The target is coenzyme PQQ synthesis protein D (PqqD), a small bacterial protein, and the binder is a nanobody.

Target sequence: MKLKEGILRHHDRNDEYIGVTTGDLAETFNGMIRYNTTTHFILEKLQADTTKEELITSLCQEYDVTPTEASADLTPLLQELTTLGLLEK

Starting nanobody: QVQLVESGGGLVQAGGSLRLSCAASGSDDSNYRAGWYRQAPGKQRELVAAIMRKVFMIYADSVKGRFTLSRDNAKNTVYLQMNSLKPEDTAVYYCNVGPKPSYWGQGTQVTVSS

The site joins a strand of the target, around M32 to Y35, with neighbouring loop residues and helical surfaces that include T39, P76, L77 and E80. The nanobody meets it mainly through CDR2, with help from CDR1 and the framework. Residues are numbered sequentially along each chain, not by an antibody scheme.

Every structure here is a computer model, and every effect on binding is predicted from those models, not measured. Each round mutates the incumbent, meaning the best nanobody so far.

## Round 1: position 33

R33 in the nanobody's CDR1 forms a salt bridge with target E80. What does R33Y do?

Predicted affinity is much lower. The variant has no reliable placement on the target, so its contacts are unknown. Tyrosine cannot replace the charge pairing, which may matter in this version of the nanobody.

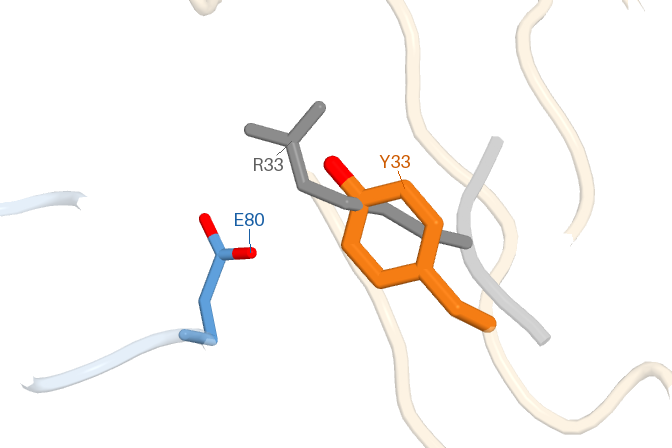
R33Y near target E80, with the old side chain gray, the new one orange and target residues blue. In every panel, a dashed line is a polar contact in that particular model; some don't hold up in repeat predictions, and the text doesn't count them.

## Round 2: positions 58 and 59

In CDR2, I58 rests against target F29, E80 and L84, while Y59 lies on target M32 and shares a backbone hydrogen bond with it. How do I58M and Y59P fare?

The pair is predicted to be very damaging, and no dependable complex emerges. Proline lacks a backbone NH and suits strand pairing poorly, though the methionine could also be responsible.

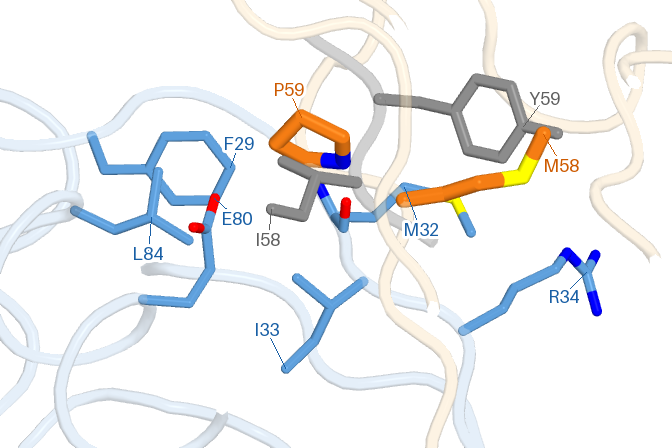
I58M and Y59P with target F29, M32, E80 and L84.

## Round 3: positions 54 and 57

Nanobody K54 has no lasting contact, and M57 hydrogen-bonds, backbone to backbone, with target R34. What follows from K54F with M57L?

They are expected to reduce affinity sharply. The binding geometry is uncertain, and since leucine can make the same backbone bond, the cause is unclear.

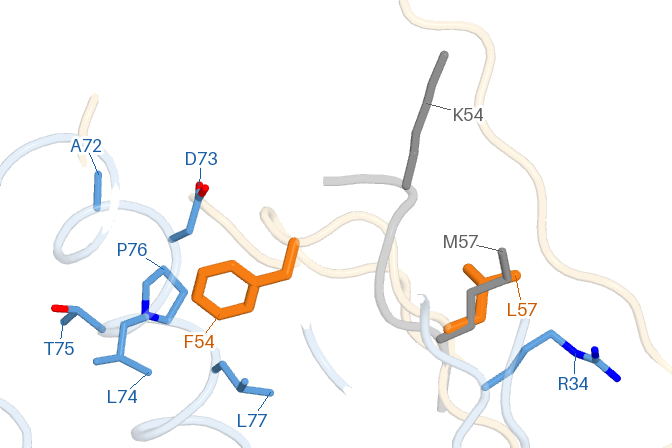
K54F and M57L with target R34, D73, P76 and L77.

## Round 4: positions 52 and 59

Nanobody M52 sits against target P76 and E80, and Y59 pairs with target M32. What is the effect of M52Y and Y59I?

Predicted affinity is lower, with no trustworthy pose. A rigid ring at 52 may crowd the helix, or isoleucine may cover M32 less well than tyrosine.

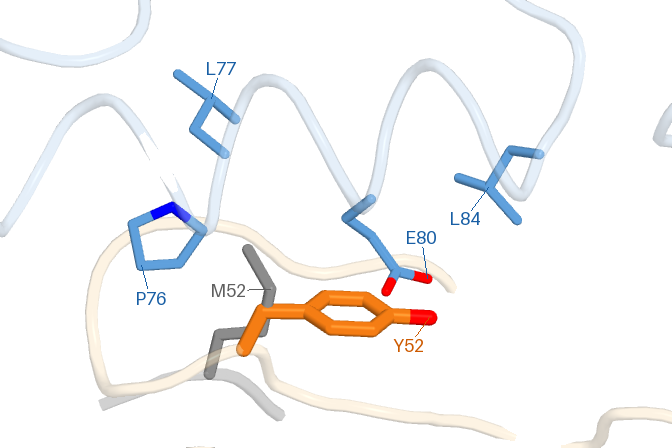
M52Y beside target P76, L77, E80 and L84.

## Round 5: positions 54, 56 and 57

Nanobody F56 nestles among target I33, Y35, T39 and L77, between the uninvolved K54 and M57, which bonds to target R34. What about K54F, F56L and M57L together?

The combination is expected to hurt, and its placement is unresolved. Leucine may underfill the hydrophobic space at 56, although the loss is milder than with the other two mutations alone.

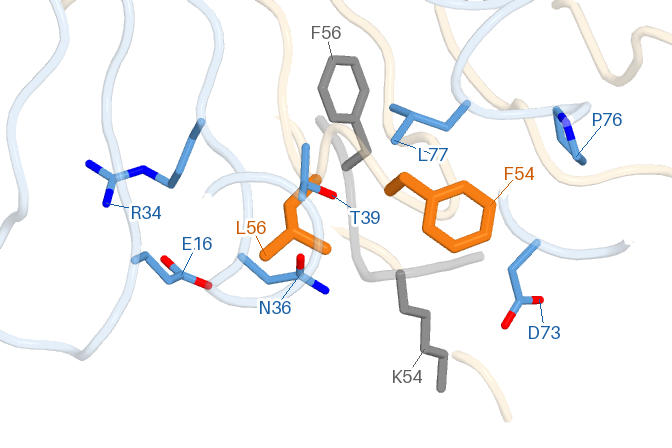
F56L and K54F with target R34, N36, T39 and L77.

## Round 6: positions 54 and 55

Nanobody K54 holds no steady contact, and V55 only grazes target R34, Y35 and N36. How does K54F do alongside V55G?

This pair is expected to enhance affinity, and both mutations enter the incumbent. F54 lies against target D73, P76 and L77 and makes a backbone hydrogen bond to N36, while G55 just brushes R34 and Y35. Glycine's flexibility may let the loop seat the ring on the helix, which would fit the earlier losses with F54 next to valine. Neither mutation is tested alone.

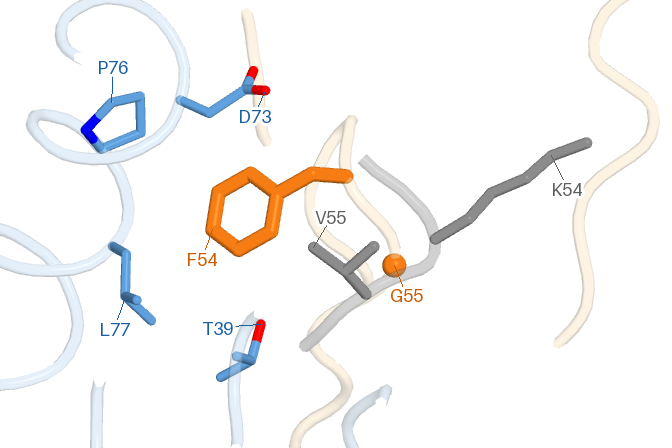
K54F and V55G near target T39, D73, P76 and L77.

## Round 7: position 33

In the new incumbent, R33 both leans on target E80 and pairs with its charge. What does R33Y do here?

Again predicted affinity falls steeply, and the model finds no convincing arrangement. The remodelled CDR2 apparently does not make up for the salt bridge.

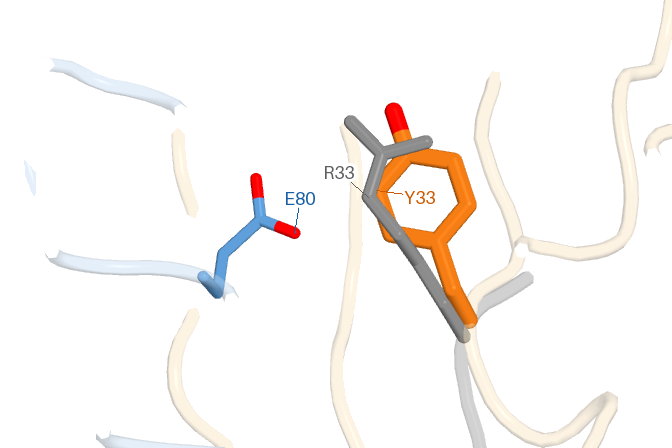
R33Y beside target E80.

## Round 8: positions 52, 54 and 58

Nanobody M52 touches target P76 and E80, F54 covers D73, P76 and L77, and I58 meets F29, E80 and L84. What comes of M52N, F54Y and I58L?

They are expected to hurt badly, leaving the pose in doubt. Two mutations add polar groups to largely nonpolar contacts and the third alters branching, so any could contribute.

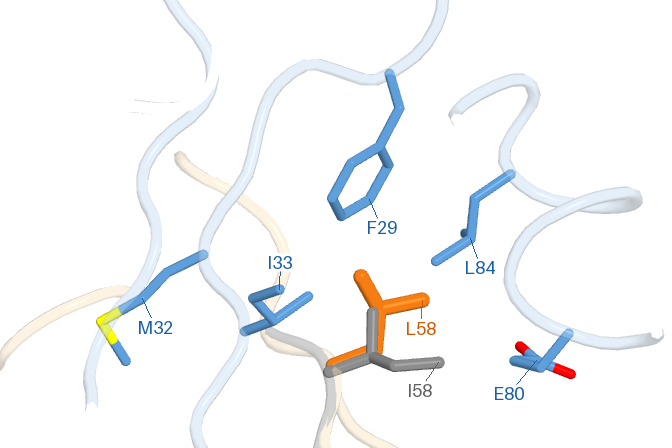
I58L among target F29, M32, I33, E80 and L84.

## Round 9: position 57

M57 now rests its side chain on target R34 as well as bonding to its backbone. How does M57L fare alone?

Predicted affinity is far lower, and no credible complex is obtained. The earlier contacts do not explain such a large response to a conservative mutation.

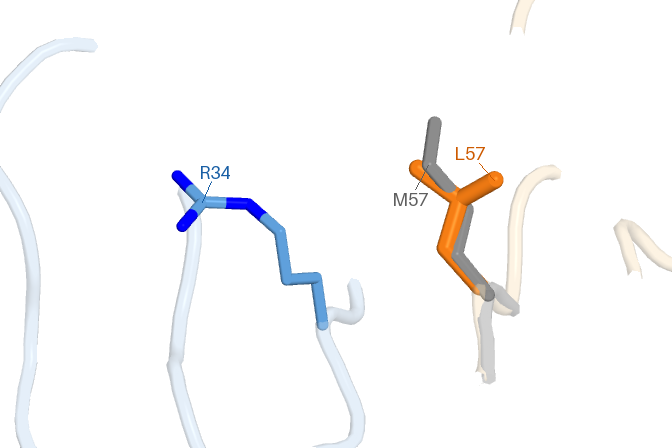
M57L next to target R34.

## Round 10: position 32

Y32 in the nanobody's CDR1 lies on target P76 and hydrogen-bonds to Q79. What happens with Y32K?

It is predicted to be highly damaging, with no settled binding mode. In this setting, a flexible lysine may be unable to replace the ring's support against proline.

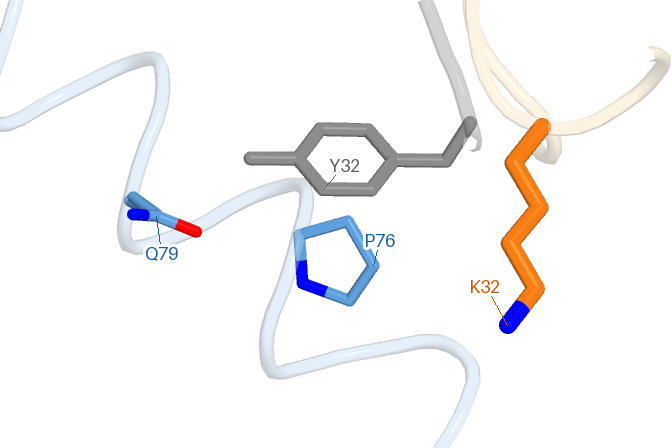
Y32K near target P76 and Q79.

## Round 11: positions 33, 56 and 59

Nanobody R33 pairs with target E80, F56 sits between I33, Y35, T39 and L77, and Y59 covers M32. What do R33L, F56R and Y59H bring?

A large drop in affinity is predicted, and the contacts cannot be read reliably. Burying arginine in nonpolar surroundings is a plausible cost, but the salt bridge and the tyrosine go too.

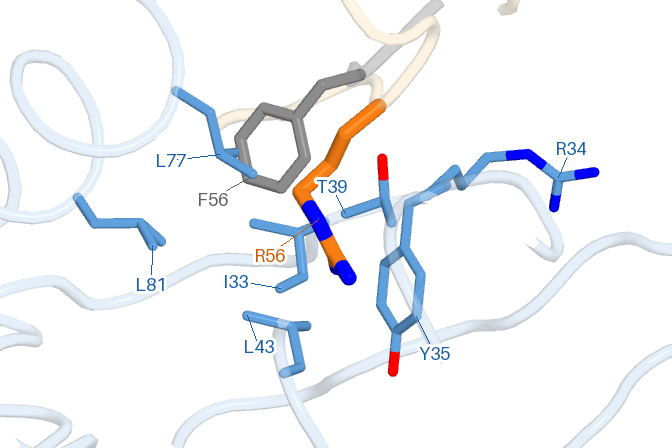
F56R among target I33, Y35, T39, L77 and L81.

## Round 12: positions 33 and 58

R33 and I58 both touch target E80, and I58 also reaches F29 and L84. How does the nanobody respond to R33T and I58H?

These are expected to reduce affinity greatly, and the variant lacks a well-defined pose. Threonine is short and uncharged, while histidine brings polarity to a greasy patch; either may be costly.

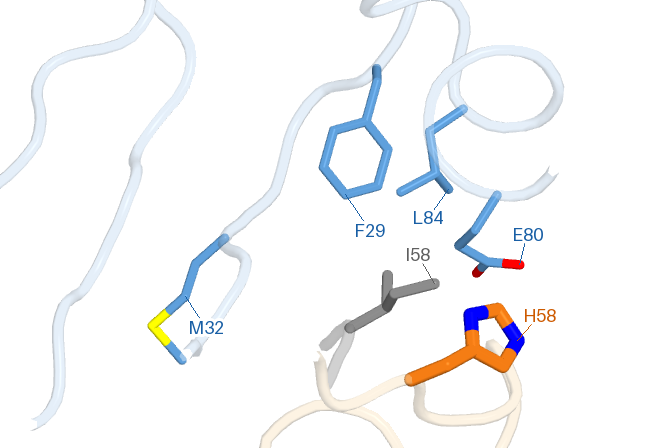
I58H with target F29, M32, E80 and L84.

## Round 13: position 52

Nanobody M52 presses against target P76 and E80. What does M52V change?

The mutation is predicted to be advantageous and is carried forward. V52 keeps the same partners, and nanobody F56 now reaches E80 too. A compact nonpolar side chain probably lets the loop settle closer, consistent with the losses in variants carrying bulky tyrosine or polar asparagine here.

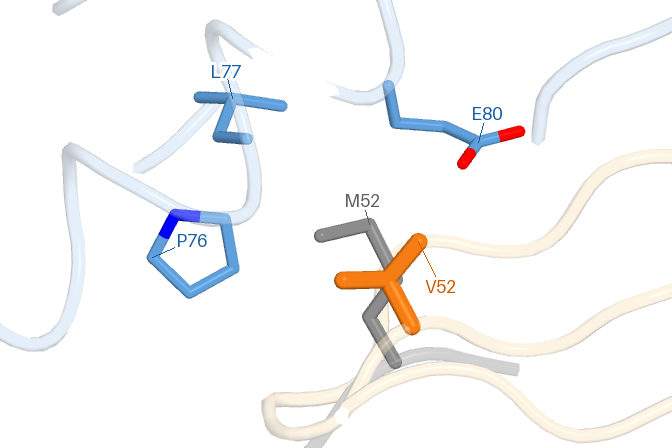
M52V beside target P76, L77 and E80.

## Round 14: positions 32, 56 and 57

Nanobody Y32 touches target P76 and Q79, F56 spans the strand and helices from I33 to E80, and M57 lies along R34. What results from Y32K, F56L and M57L?

Predicted affinity is much lower, without a dependable structure. Y32K and M57L have each scored poorly alone, so this says little about F56L.

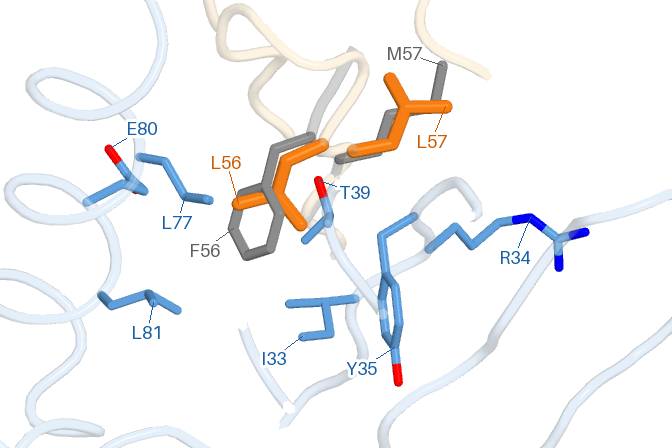
F56L and M57L with target I33, R34, Y35 and L77.

## Round 15: positions 33 and 56

Nanobody R33 bridges to target E80, which F56 also touches along with I33, Y35, T39 and L77. How do R33Y and F56L fare?

They are expected to hurt considerably, and the placement stays uncertain. Losing the charge pair while shrinking a central side chain may leave too little to anchor the nanobody.

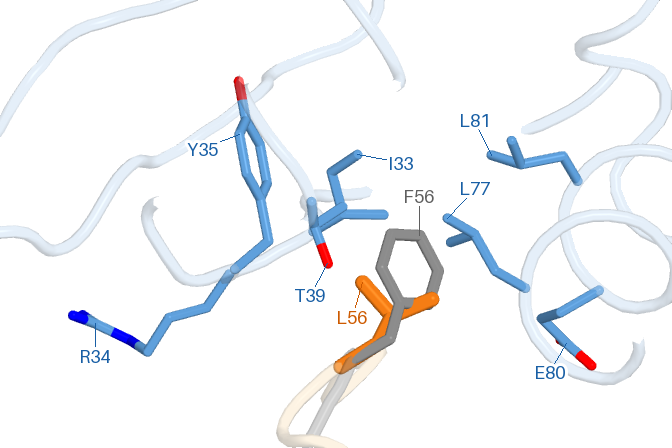
F56L among target I33, Y35, T39, L77 and E80.

## Round 16: positions 32, 33 and 53

Nanobody Y32 rests on target P76 and Q79, R33 pairs with E80, and R53 has no consistent partner. What do Y32K, R33Y and R53S do together?

The trio is expected to help, and all three join the incumbent. K32 forms a salt bridge with target D73, Y33 lies against E80, and S53 touches D73 and hydrogen-bonds to its backbone. Nanobody F54 gains contact with target L74, while F56 loses E80.

Both CDR1 mutations were predicted to hurt alone, so context matters. Serine may make room for a closer approach to D73, and K32 may restore the positive charge lost at 33, but no variant isolates R53S.

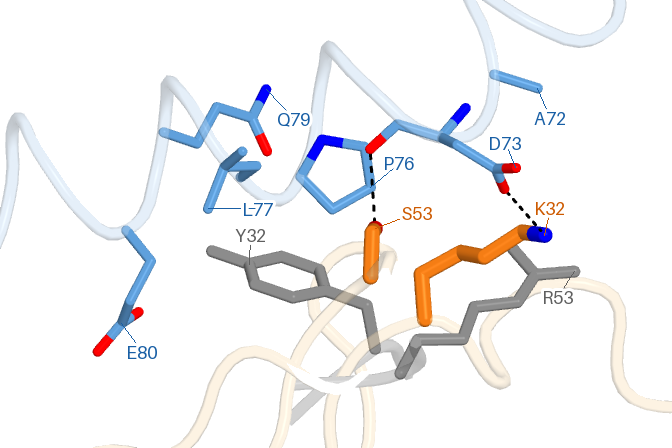
Y32K and R53S near target D73, P76, Q79 and E80.

## Round 17: position 59

Nanobody Y59 covers target M32 and bonds to its backbone. What is the effect of Y59L?

It is predicted to be severely damaging. L59 keeps both kinds of contact, so these alone do not explain the loss. A broad aromatic face may suit methionine better, which fits the losses whenever this tyrosine is replaced.

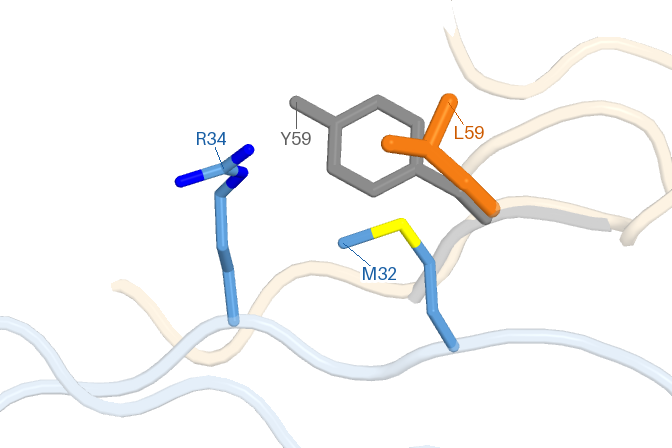
Y59L with target M32 and R34.

## Round 18: position 57

Nanobody M57 still lies on target R34 and shares a backbone hydrogen bond with it. What does M57L do in this incumbent?

This time predicted affinity is higher, and L57 is kept. Its contacts match methionine's and do not account for the reversal from round 9. The intervening mutations may have positioned the loop to accommodate leucine.

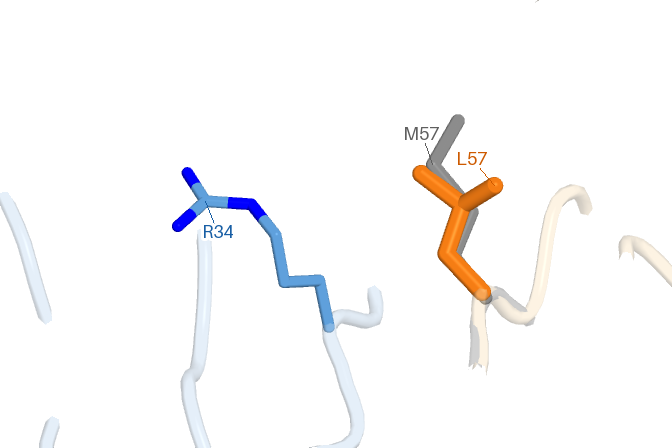
M57L against target R34.

## Round 19: positions 53 and 57

Nanobody S53 touches target D73 and bonds to its backbone, while L57 lies along R34. What follows from S53N and L57I?

The pair is expected to reduce affinity markedly. N53 keeps serine's contacts and adds target P76, whereas I57 retains the backbone bond but no longer packs against R34. Nanobody F54 also loses target T38, I42 and L77. The larger asparagine or the differently branched isoleucine may shift the loop and unseat that ring.

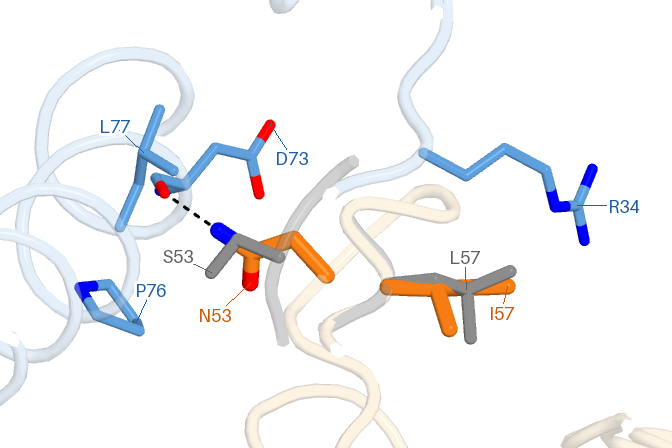
S53N and L57I with target R34, D73, P76 and L77.

## What PqqD wants from a binder

The best design is the incumbent from round 18, carrying Y32K, R33Y, M52V, R53S, K54F, V55G and M57L. Its modelled interface is well defined, and its predicted affinity is far above the starting nanobody's.

Final nanobody: QVQLVESGGGLVQAGGSLRLSCAASGSDDSNKYAGWYRQAPGKQRELVAAIVSFGFLIYADSVKGRFTLSRDNAKNTVYLQMNSLKPEDTAVYYCNVGPKPSYWGQGTQVTVSS

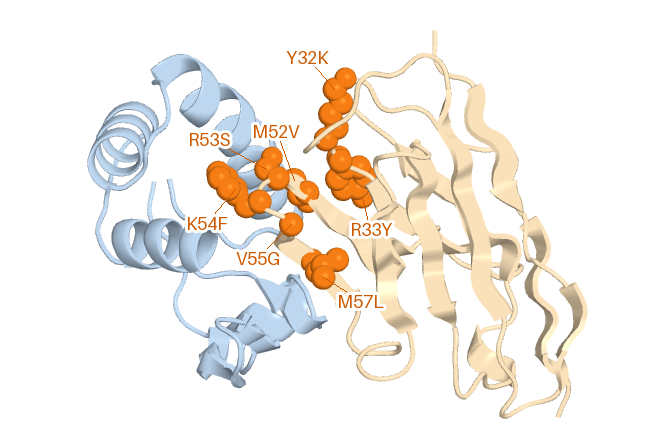
The final complex, with the target pale blue, the nanobody pale orange and the mutated side chains as orange spheres.

The predictions favor a binder that pairs with the target's strand, through backbone bonds from L57 to R34, Y59 to M32 and framework D61 to N30. They favor an aromatic at 59, joined on target M32 by framework K64, and leucine at 57 once the surrounding mutations are present.

Nonpolar side chains carry the centre. Binder F54 meets target T38, I42, D73 and L77; F56 meets I33, Y35, T39, L77 and L81; and I58 meets F29, E80 and L84. Every variant replacing F56 or I58 has lower predicted affinity, though always alongside other mutations. Around these, the models prefer small residues: valine at 52, serine at 53 and glycine at 55.

In CDR1, K32 and Y33 are favored only together with S53, and the K32 salt bridge does not persist in the final model. The predictions argue against making either CDR1 mutation alone, replacing Y59, and combinations that add bulk at 52 or 53 or polarity at 56 or 58.